Tuning a nanobody against a xylose isomerase-like protein

The target is a xylose isomerase-like TIM barrel domain-containing protein from Planctomycetota, and the sequence used here may be just one domain of it. The binder is a nanobody, numbered sequentially along its chain.

Target sequence: MMGVCLDTCHIYAAGYDIATPKGYSRTMEEFDDLIGLERLLAFHVNDSKKGLGSRVDRHEHIGKGCIGIGAFRSLMRDKRFRAVPMALETPKEDDMDVVNLKLLRSLRKGRS

Starting nanobody: EVQLVESGGGLVQAGGSLRLSCVASGINVRDEFLAWYRQPPGNERDWVATIFRGTIYYADSVKGRFTVSRDNAKNTLYLQMNSLEPEDTATYYCWDIDNDIWGQGTLVTVSS

The predicted pose of the binder on its target:
């Protein structure tokens, strides 16, 4: 069985409006209907320099791009994905990987 | 030993303002990843804001109305809440993300 990696910037650029709670829910429901969440092996977690539907995949630091922090809060709180690996492909500057990862952790409830 | 103590909660009318304090010991607020969370009555804790060094991130629901600041000399993190709405009614917590330490919370009630 082949698996899929979802890139938050890529799907946003393709027109999936994960930036809103309804758009996030609809996107994941469509993925589950068409592909199946069991085939989801990983996320690439990136904000976007470009707007919804732009067809341009340009990564930005979490919360600094056009997607905004709300999508990442939805993702980090989604219990279906707790065991799914997540990796950054955000721009490489100074220690920004550390900052972006800690920001993502801060969006979860502090209780496990 | 890390300890966080919130204060400044109370009853305020809609449209009003309130400033919360989180006094830290065992860490320097200057250097830590800190967050404000809130728990509305009967609901789960919800993210409000995160601060690291000079960068602050806000939830969309509070952006423009709430401001995080700190006083390094008093080792205190602040949350200035303006234009309060009944939906802001909650127990507010500060959280040290790296040490996974929460304060006891301070209750804010916004009356219509």
């Amino acid at each position: 069985m082949m698996g899929v990696c979802l890139d938050t910037c890529h799907i946003y650029a393709a027109g999936y409006d994960i930036a809103t709670p309804k758009g996030y829910s609809r996107t994941m429901e469509e993925f589950d209907d068409l592909i199946g969440l069991e085939r989801l092996l990983a996320f690439h977690v990136n904000d976007s320099k470009k707007g919804l539907g732009s067809r341009v995949d340009r990564h930005e630091h979490i919360g600094k791009g056009c997607i905004g922090i709300g999508a990442f809060r939805s993702l980090m709180r989604d219990k279906r994905f707790r065991a799914v690996p997540m990796a950054l492909e955000t721009p490489k500057e100074d220690d920004m990987d550390v900052v972006n990862l800690k920001l993502l952790r801060s969006l979860r409830k502090g209780r496990s | 030993e890390v300890q966080l103590v919130e204060s400044g909660g109370g009853l305020v009318q809609a449209g009003g303002s309130l400033r919360l304090s989180c006094v830290a010991s065992g860490i320097n607020v200057r250097d830590e990843f800190l967050a404000w969370y809130r728990q509305p009555p009967g609901n789960e804790r919800d993210w409000v804001a995160t601060i690291f060094r000079g960068t602050i991130y806000y939830a969309d629901s509070v952006k423009g109305r709430f401001t995080v600041s700190r006083d390094n000399a008093k080792n205190t993190l602040y949350l200035q809440m303006n234009s309060l709405e009944p939906e802001d009614t909650a127990t507010y917590y500060c959280w040290d993300i790296d040490n996974d330490i929460w304060g006891q919370g301070t209750l804010v009630t916004v009356s219509s």

The site centres on the target's last helix, where Val99, Leu103 and Leu107 offer a hydrophobic strip bordered by Asp95, Lys102, Arg105 and Ser106. A neighbouring helix adds Ile69, Arg73 and Arg77, and loops supply Lys64 and Lys109. The nanobody meets this surface with all three CDR loops and part of its framework.

Every structure and every effect on binding described here is computed, not measured. Each variant is built from the best design so far, called the parent, and compared with it.

1. Which is predicted to bind more strongly, the starting design or its Ile97→Tyr variant? The variant appears stronger and becomes the parent. In CDR3, Ile97 rests against the target's Arg105 and Ser106, with a backbone hydrogen bond to Arg105. Tyrosine lies against Lys102 and Arg105 and still hydrogen-bonds to the latter, plausibly because an aromatic ring suits long, basic side chains. The whole nanobody also shifts: its Asp100 gains a salt bridge to the target's Lys109, while its Tyr37 loses hydrogen bonds to the target's backbone. The benefit may therefore extend beyond the ring itself.

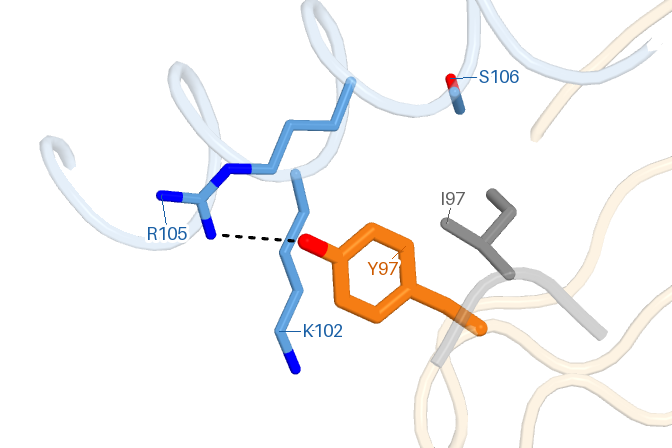
Ile97→Tyr beside the target's Lys102, Arg105 and Ser106, with the old side chain gray, the new one orange and target residues blue. Dashes in these pictures mark polar contacts in a single prediction; only those that persist from model to model count as bonds in the text.

2. Is the Tyr58→Thr variant a tighter or a looser binder than the parent? Neither; predicted affinity is about the same, and the parent stays. Both side chains at this CDR2 position only graze the target's Ile69, so removing the ring probably gives up little.

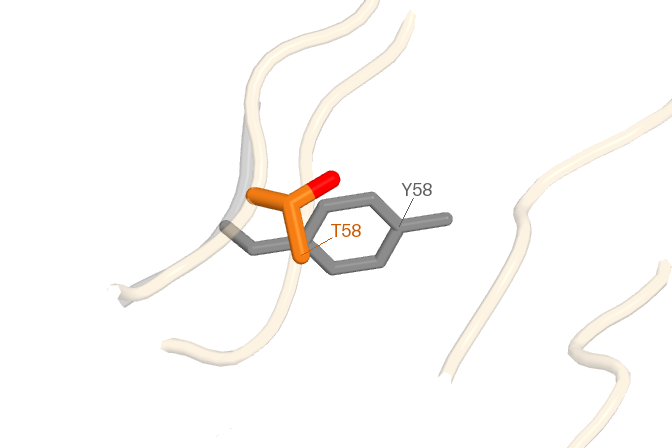
Tyr58→Thr, with no target residue close enough to be drawn.

3. Should Phe52→Trp be avoided? Yes, predicted binding drops sharply. Phe52, in CDR2, sits against the target's Val99 and Lys102, whereas the tryptophan variant has no reliable placement on the target. The double ring may be too bulky for this spot, though there are no dependable new contacts to confirm that.

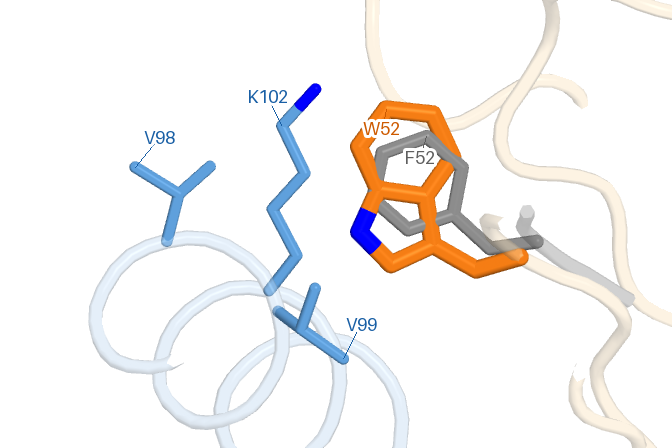
Phe52→Trp near the target's Val98, Val99 and Lys102.

4. Does the Asp100→Asn variant hold onto the target as well as the parent? No, it is predicted to hold on less well. Asparagine keeps roughly the shape of this CDR3 aspartate but lacks its charge, and the salt bridge to the target's Lys109 fades to a glancing touch. New contacts elsewhere, including a salt bridge from the binder's Glu44 to the target's Arg111, apparently do not compensate.

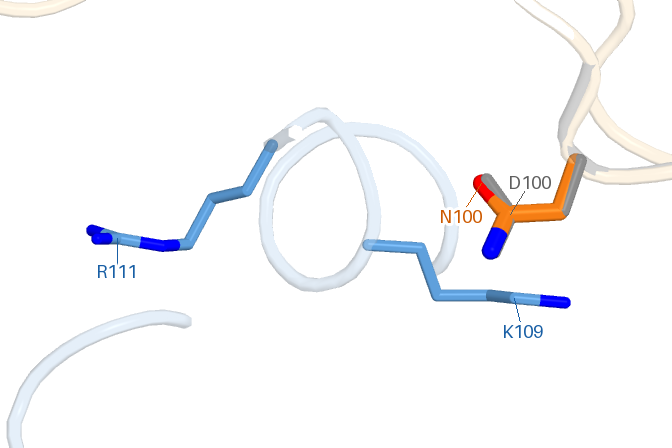
Asp100→Asn with the target's Lys109 and Arg111, the parent overlaid on the variant's pose.

5. How does Asp100→Ser rank against the parent? The parent is predicted to bind far more strongly. Serine is uncharged and shorter, so it cannot form the salt bridge to the target's Lys109, and the complex becomes too uncertain to read. Together with the asparagine result, this suggests that position 100 needs its negative charge.

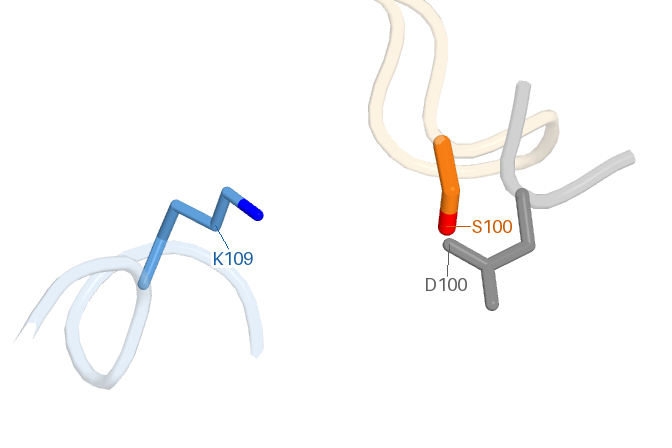
Asp100→Ser near the target's Lys109.

6. Does Arg53→Gln tighten or loosen binding? It loosens it greatly in the prediction. Arg53, in CDR2, leans on the target's Asp95 and forms a salt bridge with it. With glutamine, no trustworthy binding arrangement emerges. The likely cause is the missing positive charge opposite this acidic spot on a mostly basic site.

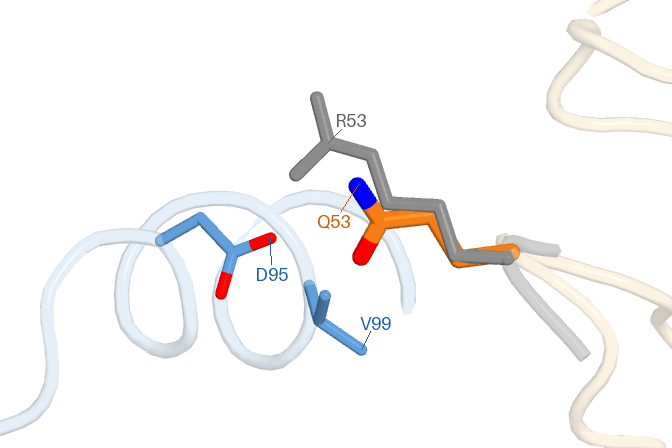
Arg53→Gln overlaid on the parent's pose, with the target's Asp95 and Val99.

7. Is Tyr97→Lys a substitution to avoid? Yes, computed binding falls steeply, and the variant finds no convincing fit. It gives up the ring that lies against the target's Lys102 and Arg105 and brings a positive charge toward both. Lost packing and repulsion could each contribute.

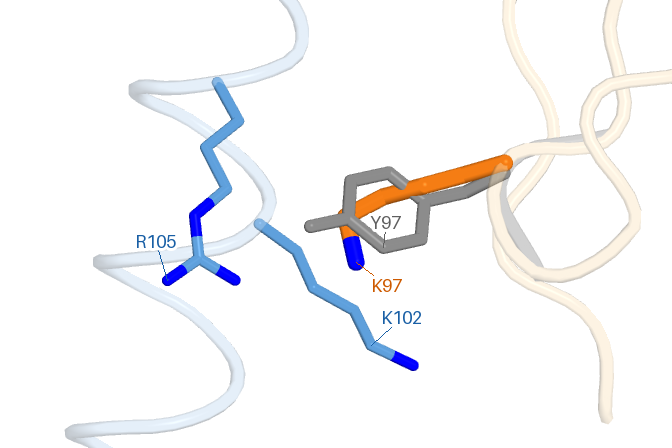
Tyr97→Lys overlaid on the parent's pose, with the target's Lys102 and Arg105.

8. With Phe33→Trp, Trp95→His and Asp98→Ile together, does the nanobody hold on as well as before? No, its predicted grip is far weaker, with no dependable docking position. In the parent, Phe33 of CDR1 covers the target's Lys102, Leu103 and Ser106. In CDR3, Trp95 meets the target's Ser106 and Lys109, and Asp98 pairs with its Lys102. The variant enlarges one ring, shrinks another and removes a charge, so no single substitution can be blamed.

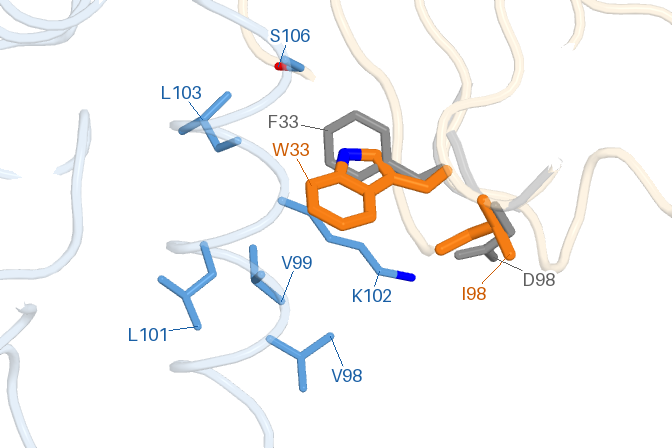
Phe33→Trp and Asp98→Ile overlaid on the parent's pose, with target residues including Lys102, Leu103 and Ser106.

9. Which binds more strongly, the parent or a variant with Phe52→Tyr, Arg53→Lys and Thr55→Val? The parent does, by prediction. All three substitutions are in CDR2 and change little at the interface. Tyr52 keeps the target's Val99 and Lys102 as neighbours. Lys53 keeps the salt bridge to the target's Asp95, though without arginine's packing. Val55 brushes the target's Lys64, as threonine does, and also its Val99. These small differences do not clearly explain the decline.

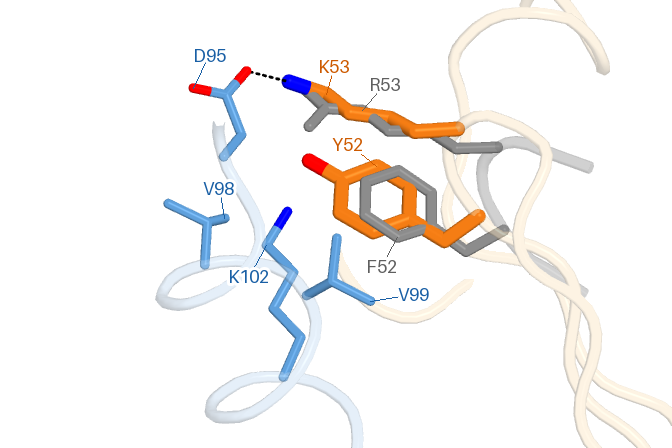
Phe52→Tyr and Arg53→Lys with the target's Asp95, Val98, Val99 and Lys102.

10. Is a variant with Phe33→Trp, Arg53→Lys and Tyr57→Trp tighter or looser than the parent? It is modelled as looser. Trp33 adds contact with the target's Val99 and a hydrogen bond to its Ser106. However, Lys53 no longer holds the target's Asp95, and in CDR2 Trp57 trades the target's Lys64 for Val99 while keeping Leu103. The lost salt bridge may outweigh the added ring surface, but the effects cannot be separated.

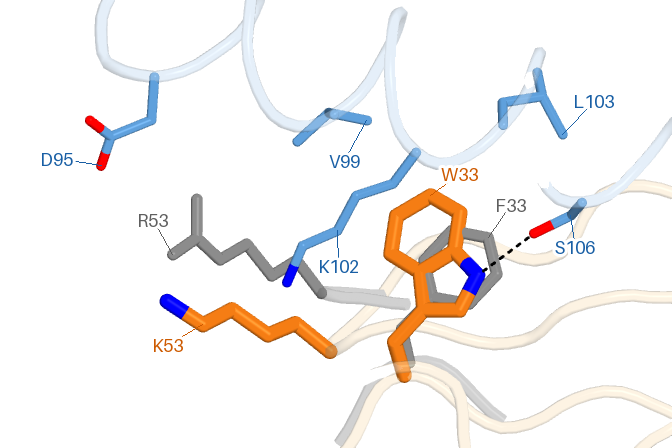
Phe33→Trp and Arg53→Lys with the target's Asp95, Val99, Lys102, Leu103 and Ser106.

11. Should the combination of Phe52→Tyr, Arg53→Lys and Asn99→Thr be avoided? No, it boosts predicted binding and becomes the parent. Tyr52 stays on the target's Val99 but loses its Lys102, and Lys53 retains the salt bridge to the target's Asp95. Position 99, in CDR3, makes no lasting contact either way, so the contacts do not explain the gain. Compared with variant 9, this one keeps Thr55 and adds Thr99, and either difference could matter.

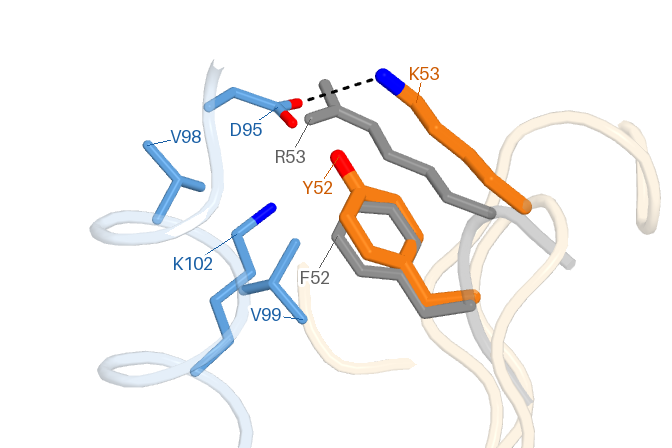
Phe52→Tyr and Arg53→Lys beside the target's Asp95, Val98, Val99 and Lys102.

12. Does the Thr55→His variant hold onto the target as well as its parent? Yes, and even better in the prediction, so it is carried forward. Threonine only skims the target's Lys64, while histidine settles against its Met96 and Val99. The binder's Tyr52 also regains contact with the target's Lys102. The ring seems to give CDR2 the reach to cover a hydrophobic patch at the start of the helix.

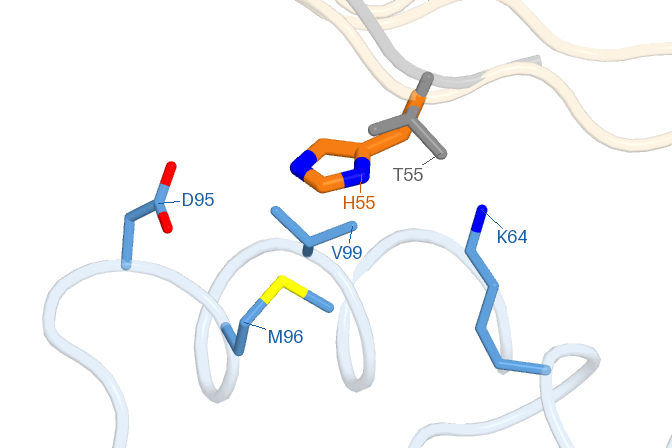
Thr55→His with the target's Lys64, Asp95, Met96 and Val99.

13. Where does His55→Ser rank against this parent? The parent has the stronger predicted binding. Serine loses the target's Met96 and Val99 and, like threonine, just brushes its Lys64. This supports the idea that a small side chain at position 55 cannot cover the patch.

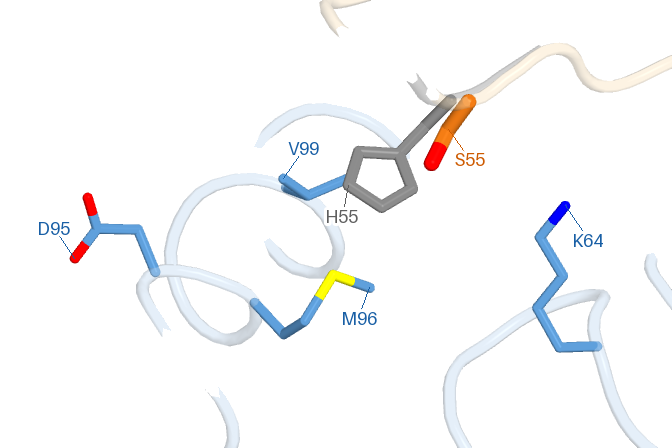
His55→Ser with the target's Lys64, Asp95, Met96 and Val99.

14. Does Phe33→Val make a tighter or a looser binder? A looser one, as computed. Phenylalanine spans the target's Lys102, Leu103 and Ser106, but valine reaches only Lys102. The binder's Tyr52 also loses its contact with that lysine, and a new hydrogen bond from the binder's Thr50 to the target's Ser106 does not make up the difference. Valine is hydrophobic too, but probably too small here.

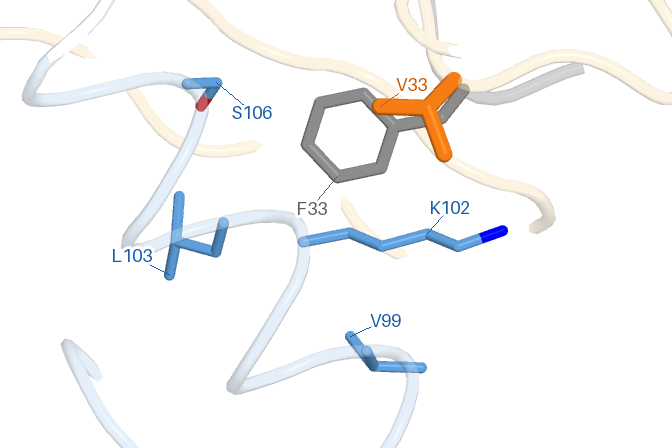
Phe33→Val with the target's Val99, Lys102, Leu103 and Ser106.

15. Should Trp95→Tyr, Tyr97→Lys and Asp98→Arg be avoided as a set? Yes, predicted binding plunges, and no credible complex forms. A smaller ring replaces the one against the target's Ser106 and Lys109, and two positive charges replace residues that engage its Lys102. Repulsion is a reasonable guess, but Tyr97→Lys is already very damaging alone, so this says little about the other two.

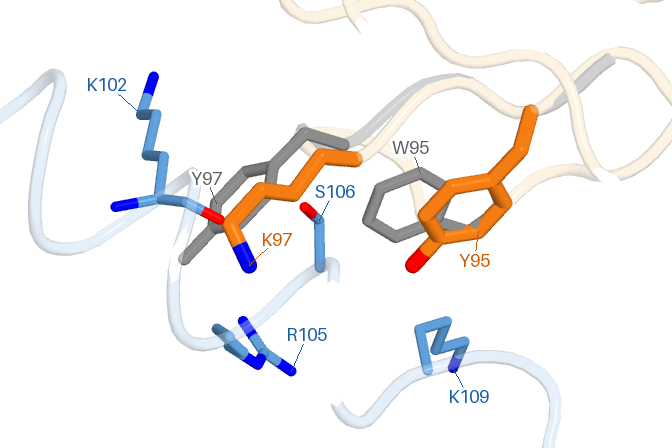
Tyr97→Lys and Trp95→Tyr overlaid on the parent's pose, with the target's Lys102, Arg105, Ser106 and Lys109.

16. Does a variant with Tyr57→Trp, Tyr97→Asp and Asp98→Ile keep the parent's hold? No, it is expected to hold on far less well. Trp57 keeps tyrosine's contacts with the target's Lys64, Val99 and Leu103. Asp97 takes over the salt bridge to the target's Lys102, which Ile98 hardly reaches, but the packing and hydrogen bond to its Arg105 are gone. Moving the acid along CDR3 seems a poor trade for the ring, although no substitution is isolated here.

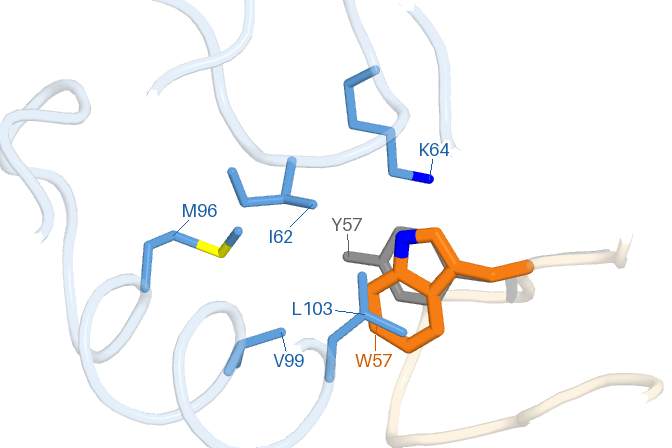
Tyr57→Trp with the target's Ile62, Lys64, Met96, Val99 and Leu103.

17. Which ranks higher, the parent or a variant with Tyr52→Phe, His55→Thr and Tyr97→Ile? The parent, by a wide predicted margin. Each substitution restores a starting residue. Phe52 keeps the target's Val99 but not its Lys102, Thr55 leaves its Met96 and Val99, and Ile97 returns to its Arg105 and Ser106. Other contacts rearrange, and the binder's Asp46 loses a salt bridge to the target's Arg77. The result fits the individual gains at positions 55 and 97, but leaves the value of Tyr52 unsettled.

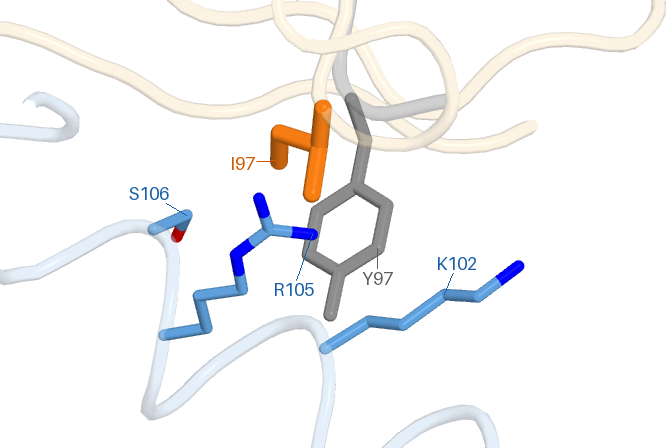
Tyr97→Ile with the target's Lys102, Arg105 and Ser106.

The best design overall is variant 12, which carries Phe52→Tyr, Arg53→Lys, Thr55→His, Ile97→Tyr and Asn99→Thr. It is predicted to bind far better than the starting nanobody, with a confidently modelled interface.

Final nanobody: EVQLVESGGGLVQAGGSLRLSCVASGINVRDEFLAWYRQPPGNERDWVATIYKGHIYYADSVKGRFTVSRDNAKNTLYLQMNSLEPEDTATYYCWDYDTDIWGQGTLVTVSS

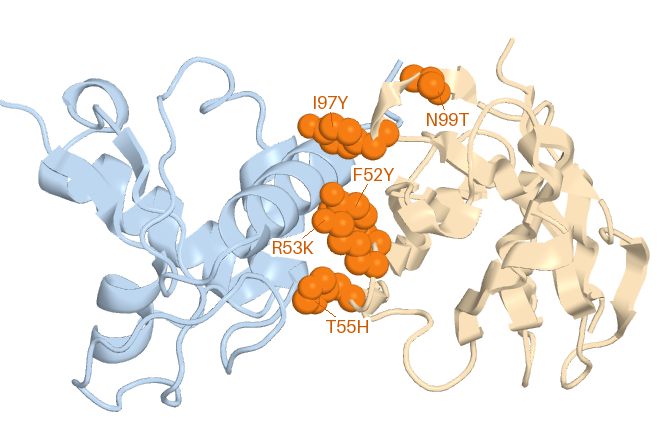
The final complex, with the target pale blue, the binder pale orange and side chains that differ from the start as orange spheres.

For this target, the predictions favor rings along the last helix. The clearest cases are Tyr97 against the target's Lys102 and Arg105, His55 against its Met96 and Val99, and Phe33 against its Lys102, Leu103 and Ser106. The binder's Tyr52, Tyr57 and Trp95 extend that cover.

They also favor acids opposite the target's basic residues, with the best evidence for Asp100 facing Lys109. The binder's Asp98 pairs with the target's Lys102, though it is never changed alone. In the framework, Glu44 and Asp46 face the target's Arg73 and Arg77 and Trp47 covers its Ile69 and Leu107, all untested by substitution. Position 53 appears to prefer a positive charge near the target's Asp95, although Lys53 is not among the final design's steady contacts. Position 58 tolerates a smaller residue.

The predictions argue against tryptophan at 52, lysine at 97, glutamine at 53, neutral residues at 100, and small side chains at 33 or 55.